# Remodelling a nanobody against a bacterial anti-sigma factor antagonist

The target was a bacterial anti-sigma factor antagonist: MNFEQEKKGDVIFITLPGETFEAAMVETFNRTIAPVIEENAFVVFDLSNIRFLDSMGCGTLVACQKKINEKGGKMGLCCAQKQVKAVFQLIGFSQLFDVFDTRKEALTGYS

The starting nanobody, numbered sequentially along its chain: QVQLVESGGGLVQPGGSLRLSCAASGSIFGYNIAGWYRQAPGKQRELVAHIFFGDFTIYADSVKGRFTISRDNAKNTVYLQMNSLKPEDTAVYYCNEISDDGLRERIGPEEPYTSWGQGTQVTVSS

Folding the sequences together gives this model.
């Protein structure tokens, strides 16, 4: 499982692999992200590949945000597809997270 | 098929406390996302809190530090403890449950599959 990473300025963009983010991914995600959040204050997850998240996937993103915030950083989400944005409105993510349409918006928002 | 019934609302003075309950029939809150929303007159329904698998929680900024969401899976019940209530908290409070099936059905223009209660009124006034 490979999480593509690209640093632009002070922001690290991490592409979630595959088309789904659900229970089976949670342990690998947490293990992979741990060193990233230690080394980077601004973390943006690129959801462009993701068509679906289950409740465990959603909760994992919330837990990740709490960890980043505890270290004084910020977590954003970007590039979500239409159906994923609809889920974000339903569960309140758009009210509580930095949700950007594009990577460019995220760079501007975290500059 | 799931019925959600809110209770515990009422009239309370500023600074007071209330505990809302949401009992579910035929559902399992443990894996689903459960939450509380509120709607004041003339306003849109807004998120108050969600509780996720593993008991991770989200709170609206306006209620952080004052409200606590929790659940008891053995009783199939979700709670909202509301402390230090303000007049601005006056609203109808709704609980909801979002199942994994509801999350998966997000491919069309239709509303997501979720379960909502009928609401309980909370009024904070002197």
């Amino acid at each position: 499982m490979n999480f593509e990473q690209e640093k632009k300025g002070d922001v690290i963009f991490i592409t979630l692999p595959g088309e789904t983010f659900e229970a089976a991914m949670v342990e690998t995600f947490n293990r992979t992200i741990a060193p990233v959040i230690e080394e980077n204050a601004f973390v943006v997850f690129d959801l462009s590949n993701i068509r679906f998240l289950d409740s465990m996937g959603c909760g994992t993103l919330v837990a990740c945000q709490k960890k980043i915030n505890e270290k004084g950083g910020k977590m954003g989400l970007c590039c979500a597809q239409k159906q994923v944005k609809a889920v974000f409105q339903l569960i309140g993510f758009s009210q509580l997270f930095d949700v950007f349409d594009t990577r460019k918006e995220a760079l501007t928002g975290y500059s | 098929q799931v019925q959600l019934v809110e209770s515990g609302g009422g009239l309370v003075q500023p600074g007071g406390s209330l505990r809302l309950s949401c009992a579910a029939s035929g559902s399992i809150f443990g894996y689903n996302i459960a939450g509380w929303y509120r709607q004041a007159p003339g306003k849109q329904r807004e998120l108050v809190a969600h509780i996720f698998f593993g008991d991770f929680t989200i709170y609206a900024d306006s209620v952080k530090g004052r409200f606590t969401i929790s659940r008891d899976n053995a009783k199939n019940t979700v709670y909202l403890q509301m402390n230090s209530l303000k007049p601005e908290d006056t609203a109808v409070y709704y609980c909801n449950e979002i199942s994994d099936d509801g999350l998966r059905e997000r491919i069309g223009p239709e509303e997501p599959y979720t379960s909502w209660g009928q609401g309980t009124q909370v009024t904070v006034s002197s």

Every structure and verdict here reflects a computer's prediction of the interface, and none was measured in a laboratory.

## 1. F53P and I107A

Binder F53, in CDR2, rested against target M56, while I107, in CDR3, made no lasting contact. The prediction marked F53P with I107A as probably a better binder, and this candidate became the reference, the design to beat.

P53 reached target S55 as well as M56, and A107 stayed clear. Proline may have stiffened the loop in a useful shape, though either mutation could have been responsible.

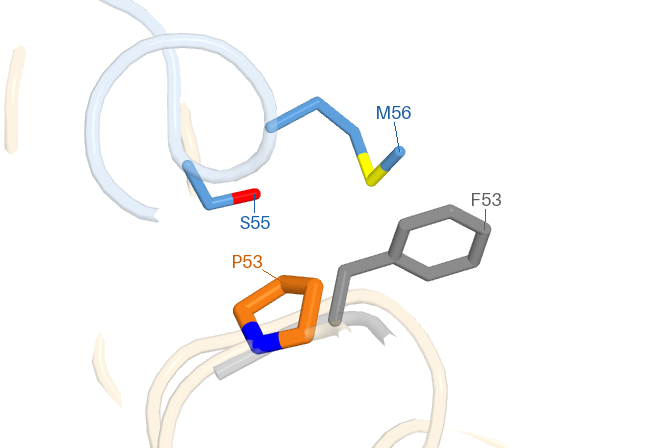
F53P beside target S55 and M56, with the old side chain gray, the new one orange and target residues blue. Each close-up shows one of several predicted models, with close polar atoms joined by dashes; the text counts only contacts that most of the models share.

## 2. F52H and F56L

Binder F52 lay against target C58 and F93, and binder F56 against V62 and A63. Set against the reference, the predicted affinity of the F52H, F56L variant came out behind.

H52 touched target G59, V62 and F93, and L56 added K66, but binder R106 lost V87. Polar histidine may have suited this greasy surface less well than phenylalanine.

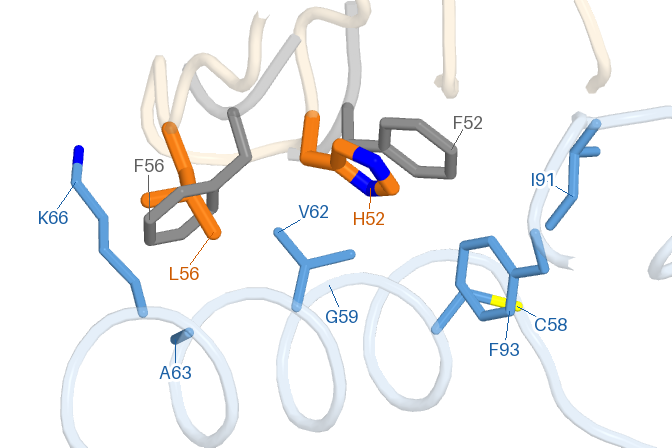
F52H and F56L with target C58, G59, V62, A63, K66, I91 and F93.

## 3. F52H and F56W

The same binder phenylalanines, over target C58/F93 and V62/A63, now became histidine and tryptophan. The likely effect was weaker predicted binding.

The complex could not be modelled reliably, leaving no contacts to interpret. Both unfavorable candidates so far shared F52H, which cast suspicion on it without clearing the changes at 56.

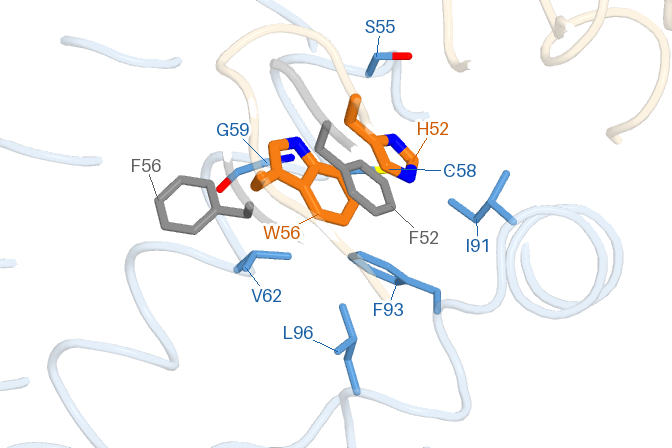
F56W and F52H with target S55, C58, G59, V62, I91, F93 and L96.

## 4. N32D and F52P

Binder N32, in CDR1, only grazed target S55, whereas binder F52 leaned on C58 and F93. With N32D and F52P, the candidate was predicted to be a far worse binder.

No dependable binding arrangement emerged. Proline removed an aromatic surface and may have distorted CDR2, while the new aspartate may have been repelled by target D54, next to S55.

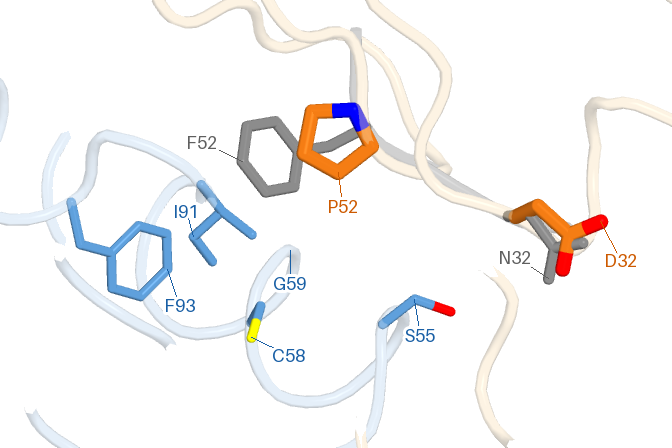
F52P and N32D with target S55, C58, G59, I91 and F93.

## 5. H50M and D100V

Binder H50 touched target I91 and hydrogen-bonded to its backbone. Binder D100 hydrogen-bonded to target S55 and its backbone, but lay against the similarly charged D54. In predicted affinity, the H50M, D100V variant came out about even, so the reference stayed.

The binder shifted, with M50 touching target I91 and V100 touching D54, S55 and V87. The hydrogen bonds from both positions disappeared, as did binder L103's contacts with D54 and S55 and R106's with V87. Relief from charge repulsion may have offset these losses.

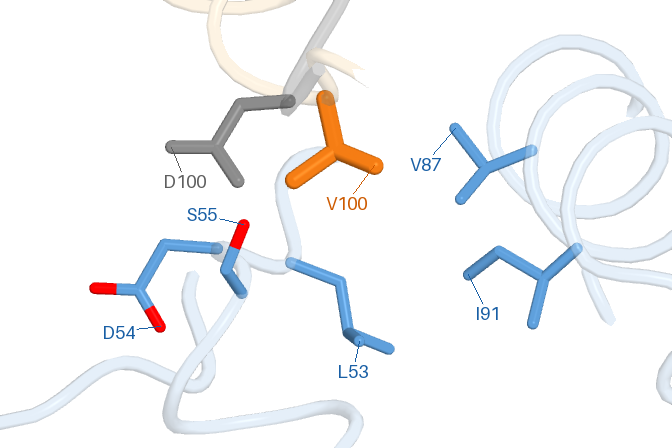
D100V with target L53, D54, S55, V87 and I91, the old binder overlaid on the new pose.

## 6. Y59F and I98D

Binder Y59 had no regular partner, while binder I98 sat against target L90. The expected effect of Y59F and I98D was much weaker binding.

The binder's placement became uncertain. I98D was the likelier cause, because burying a carboxylate against leucine strips away its water and offers no polar partner in return.

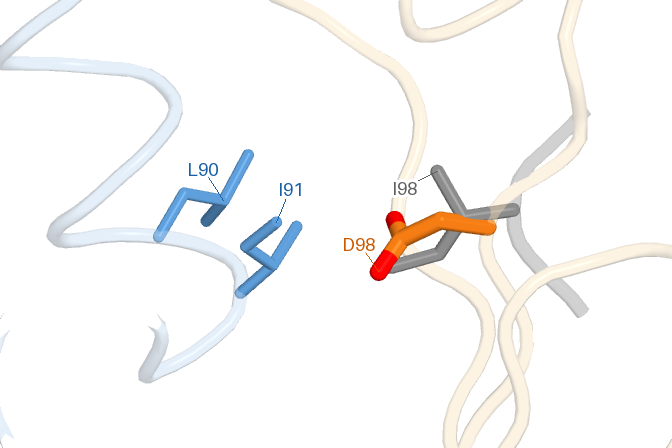
I98D beside target L90 and I91.

## 7. L103Q, R104F and G108S

In CDR3, L103 covered target D54 and S55, R104 lay along target F52, and G108 was free of the target. The combination L103Q, R104F and G108S was predicted to make a worse binder.

In a shifted pose, F104 spread over target F52, L53, D54 and V87, but neither Q103 nor S108 engaged. Binder Y31 lost its backbone hydrogen bond to S55, and R106 lost V87. The new aromatic contacts apparently could not repay the disruption.

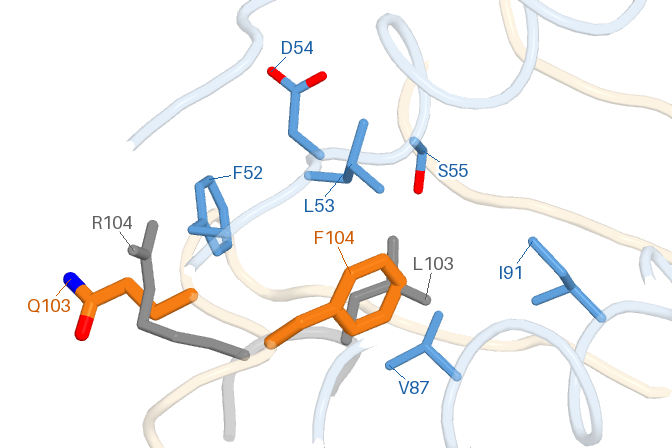
R104F and L103Q with target F52, L53, D54, S55, V87 and I91.

## 8. I33F, R106I and P109F

Binder I33 touched target S55 and I91, R106 touched V87 and L90, and P109 had no partner. The computed affinity of the I33F, R106I, P109F variant fell behind that of the reference.

I106 added target A86 and F109 reached K82 and Q83, while F33 kept only I91. Losing S55 may have mattered more than gaining contacts at the edge.

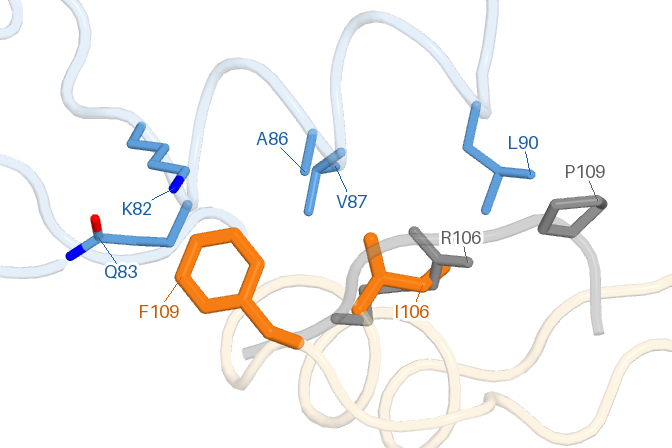
R106I and P109F with target K82, Q83, A86, V87 and L90.

## 9. I98V and L103F

Binder I98 met target L90, and binder L103 met D54 and S55. The likely result of I98V with L103F was a drop in predicted binding strength.

V98 traded target L90 for I91, and F103 touched target F52, L53, S55, V87 and I91. Again, binder Y31's bond to S55 and R106's contact with V87 vanished. The larger ring may have gained its contacts by displacing its neighbors.

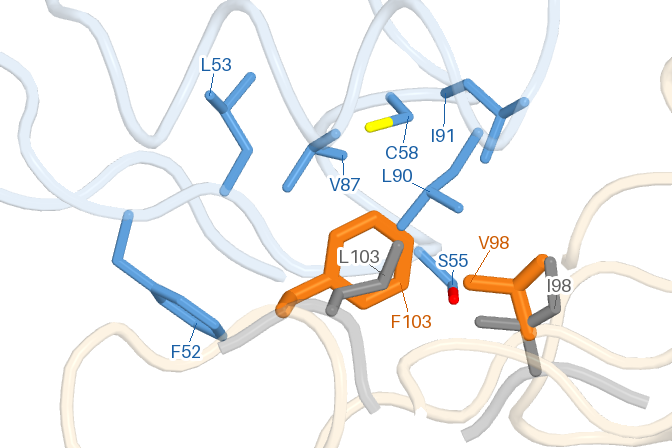
L103F and I98V with target F52, L53, S55, C58, V87, L90 and I91.

## 10. F52M and I98Q

These mutations replaced binder F52, against target C58 and F93, and binder I98, against L90. The prediction rated the pair as probably a worse binder.

No trustworthy pose was found. Glutamine, like aspartate earlier, put a polar group in a hydrophobic contact, although flexible methionine could also have contributed.

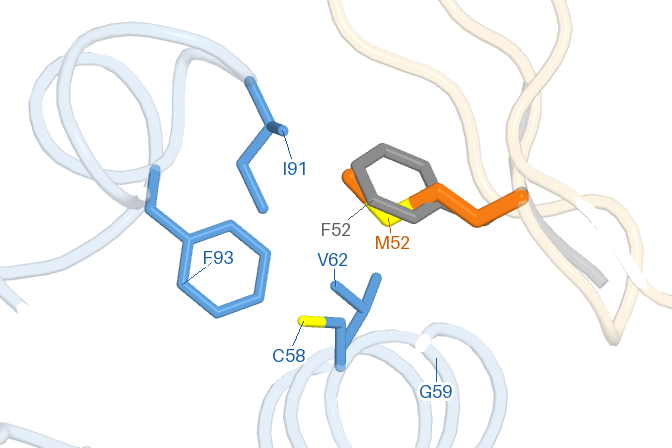
F52M with target C58, G59, V62, I91 and F93.

## 11. G30S and R106A

Binder G30 made no stable contact, and binder R106 rested on target V87 and L90. In predicted affinity, the G30S, R106A variant came out ahead and became the reference.

S30 stayed unengaged, while A106 kept both contacts, suggesting that they did not need a long, charged side chain. Binder L47 gained target L96 and A107 gained Q83. Binder Y31 lost its bond to S55, so that bond was apparently dispensable here.

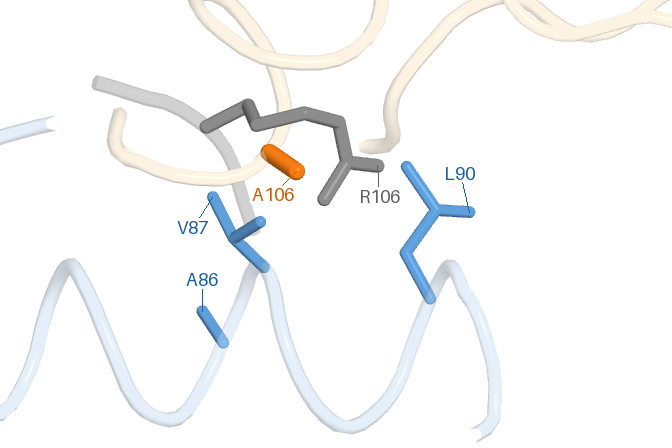
R106A beside target A86, V87 and L90.

## 12. I58F and L103F

Binder I58 nestled against target V62 and L96, and binder L103 against target F52, D54 and S55. The expected effect of I58F with L103F was far weaker binding.

F58 retained only L96, and F103 lost its hold on the target. Binder I33 gained I91, but A106 and A107 let go of V87 and Q83. The rings may have been too bulky for these sites.

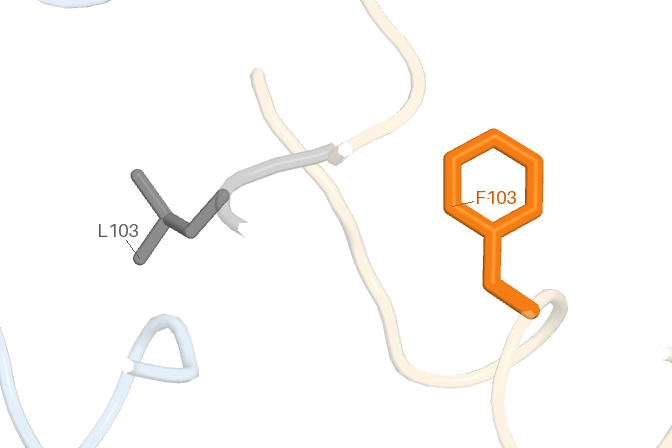
L103F, with the old binder overlaid on the new pose and no target residue near enough to draw.

## 13. I33V and P112L

Binder I33 touched target S55, and binder P112 touched L90. Together, I33V and P112L were predicted to be a roughly neutral change and were not kept.

V33 preserved the S55 contact, and binder Y113 took over L90 as L112 withdrew. Binder D100 gained target D54 and A106 gained A86, while A107 lost Q83. These exchanges seemed to cancel out.

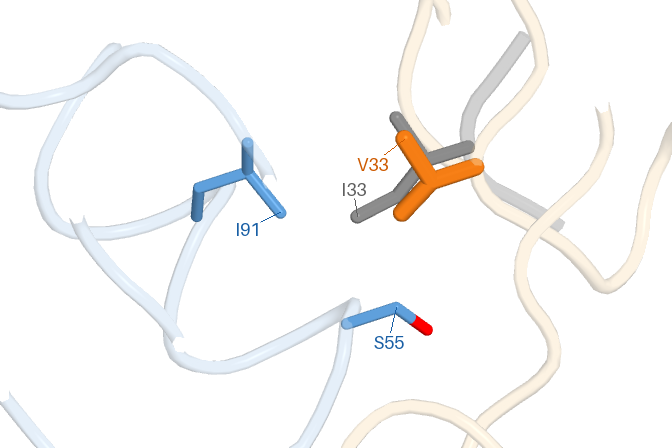
I33V beside target S55 and I91.

## 14. D100N and T114L

Binder D100 hydrogen-bonded to target S55 despite the nearby negative charge of D54, and binder T114 just brushed L90. The modelled affinity of the D100N, T114L variant surpassed the reference, and both mutations were kept.

N100 preserved the hydrogen bonds without the repulsion, and L114 settled against L90, so both plausibly helped. Binder Y31 regained its bond to S55, binder F52 gained I91, and F56 traded G59 for V62, though L47 lost L96.

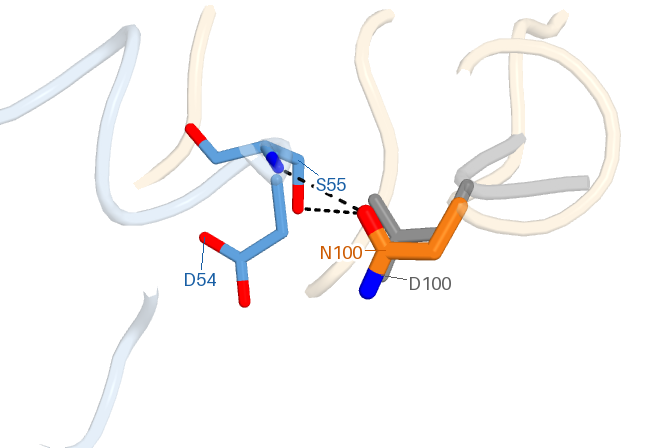
D100N beside target D54 and S55.

## 15. F29P and G108D

Neither binder F29 nor G108 had a consistent partner on the target. The likely effect of F29P with G108D was stronger predicted binding, and this became the reference.

Neither new residue engaged, and framework Y37 lost its hydrogen bond to the backbone of target L90. The contacts did not explain the gain.

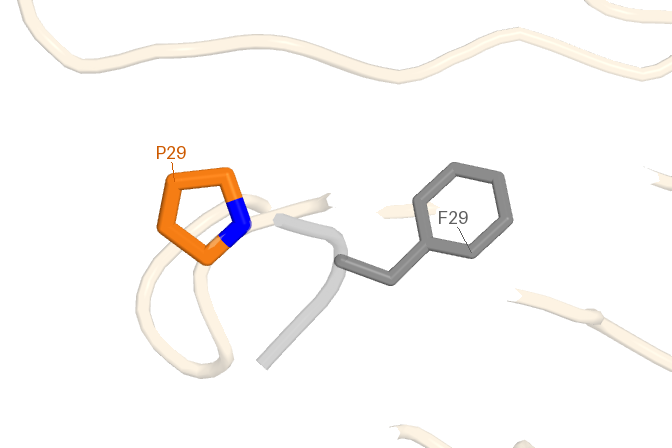
F29P, with the old binder overlaid on the new pose and no target residue near enough to draw.

## 16. F52L and E110L

Binder F52 now spanned target C58, G59, V62, I91 and F93, while binder E110 made no contact. F52L with E110L was predicted to be about neutral, leaving the reference unchanged.

L52 kept only C58, and L110 remained free. Binder I58 moved from target V62 to F93, A106 picked up V87, and K64 hydrogen-bonded to the backbone of Q95. Neighbors apparently compensated for the missing ring.

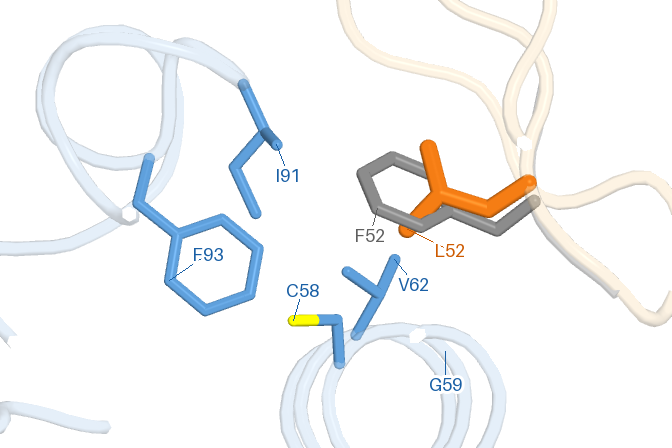
F52L with target C58, G59, V62, I91 and F93.

## 17. G54Y, F56Y and N100D

Binder G54 had no partner, F56 covered target V62 and A63, and N100 touched D54 while hydrogen-bonding to S55. Against the reference, the predicted affinity of the G54Y, F56Y, N100D variant came out behind.

Y54 reached target M56 and Y56 added K66. D100 kept the hydrogen bonds but again faced the negative D54. That repulsion was a plausible cause, though the tyrosines were not tested separately.

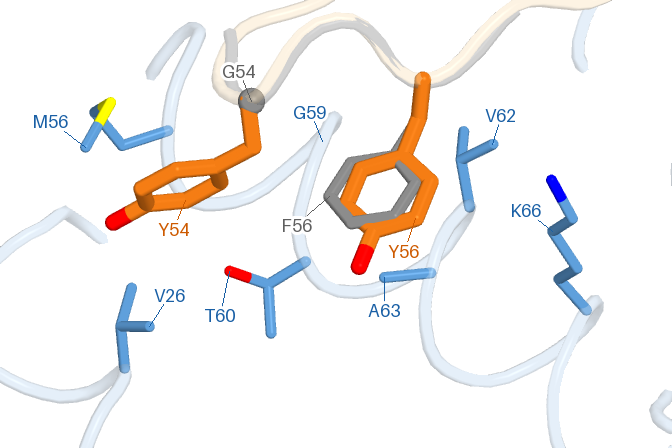
F56Y and G54Y with target V26, M56, G59, T60, V62, A63 and K66.

## 18. F52L, G102A and E105R

Binder F52 still lay across target C58, G59, V62, I91 and F93, while G102 and E105 lacked partners. F52L, G102A and E105R together were expected to strengthen binding, and all were carried forward.

L52 again kept only C58, with binder I58 exchanging V62 for F93. A102 skimmed target L90, A106 gained A86 and V87, and R105 stayed free. Since F52L had been neutral alongside E110L, the CDR3 mutations may have supplied the gain, perhaps by reshaping the loop.

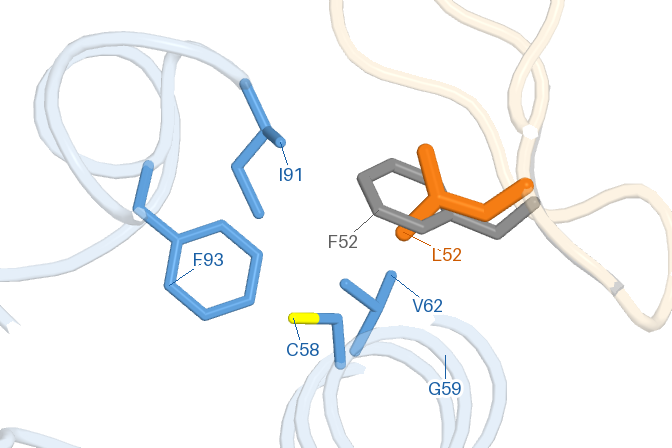
F52L amid target C58, G59, V62, I91 and F93.

## 19. D55G, P109G and L114I

In this reference, binder D55, P109 and L114 all lacked persistent contacts. The prediction marked D55G, P109G and L114I as probably yielding a better binder, and they were kept.

Neither glycine touched the target, and I114 only grazed L90. Binder A107 gained target F52, while A106 lost A86 and V87. These small exchanges did not clearly account for the improvement.

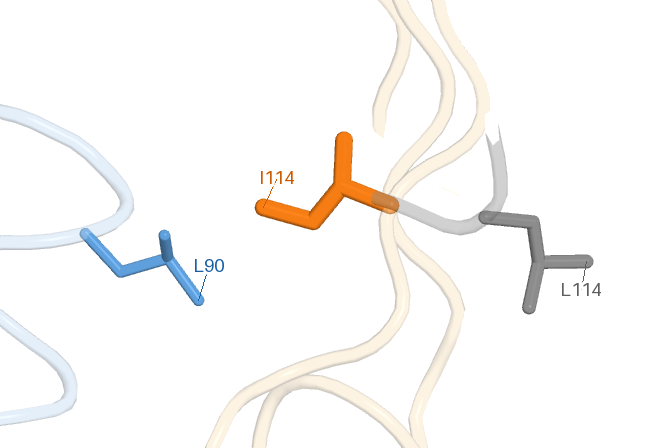
L114I beside target L90.

## What the predictions favored

Candidate 19 was the best overall, with a confidently modelled interface and far better predicted binding than the starting nanobody.

Its sequence: QVQLVESGGGLVQPGGSLRLSCAASGSIPSYNIAGWYRQAPGKQRELVAHILPGGFTIYADSVKGRFTISRDNAKNTVYLQMNSLKPEDTAVYYCNEISNDALRRAADGEEPYISWGQGTQVTVSS

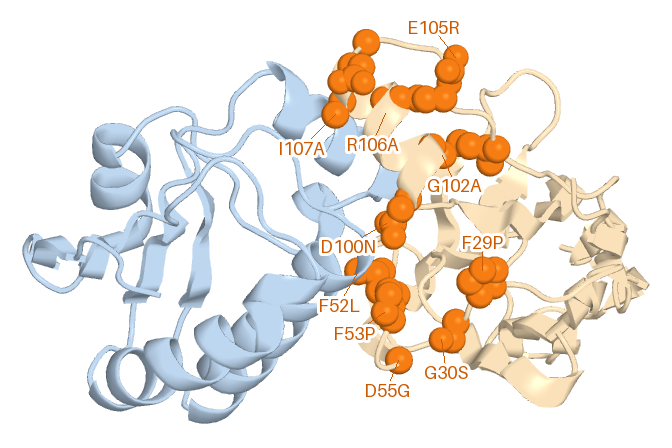
The final complex, with the target pale blue, the binder pale orange and side chains that differ from the start as orange spheres.

The predictions favored hydrophobic cover for the target's helices: binder P53 at target S55 and M56, L52 at C58 and G59, F56 at V62 and A63, and I58 at F93 and L96. Target L90 was met by binder I98 and P112. In CDR3, L103 fitted over target F52, D54 and S55, and a small alanine sufficed at 106 and 107.

Polar groups were favored where they had partners. Binder N100 and the backbone of Y31 hydrogen-bonded to target S55, Y37 and H50 to the backbones of L90 and I91, and the backbone of D61 to Q95. Binder R104 formed a salt bridge with target E22.

Because mutations came in groups, the warnings remain inferences. The predictions argued against a negative charge near target D54, polar side chains at binder 98, histidine or proline at 52, and phenylalanine at 58 or 103. Overall, they favored snug hydrophobic side chains and a neutral hydrogen-bonding partner for target S55 over added bulk.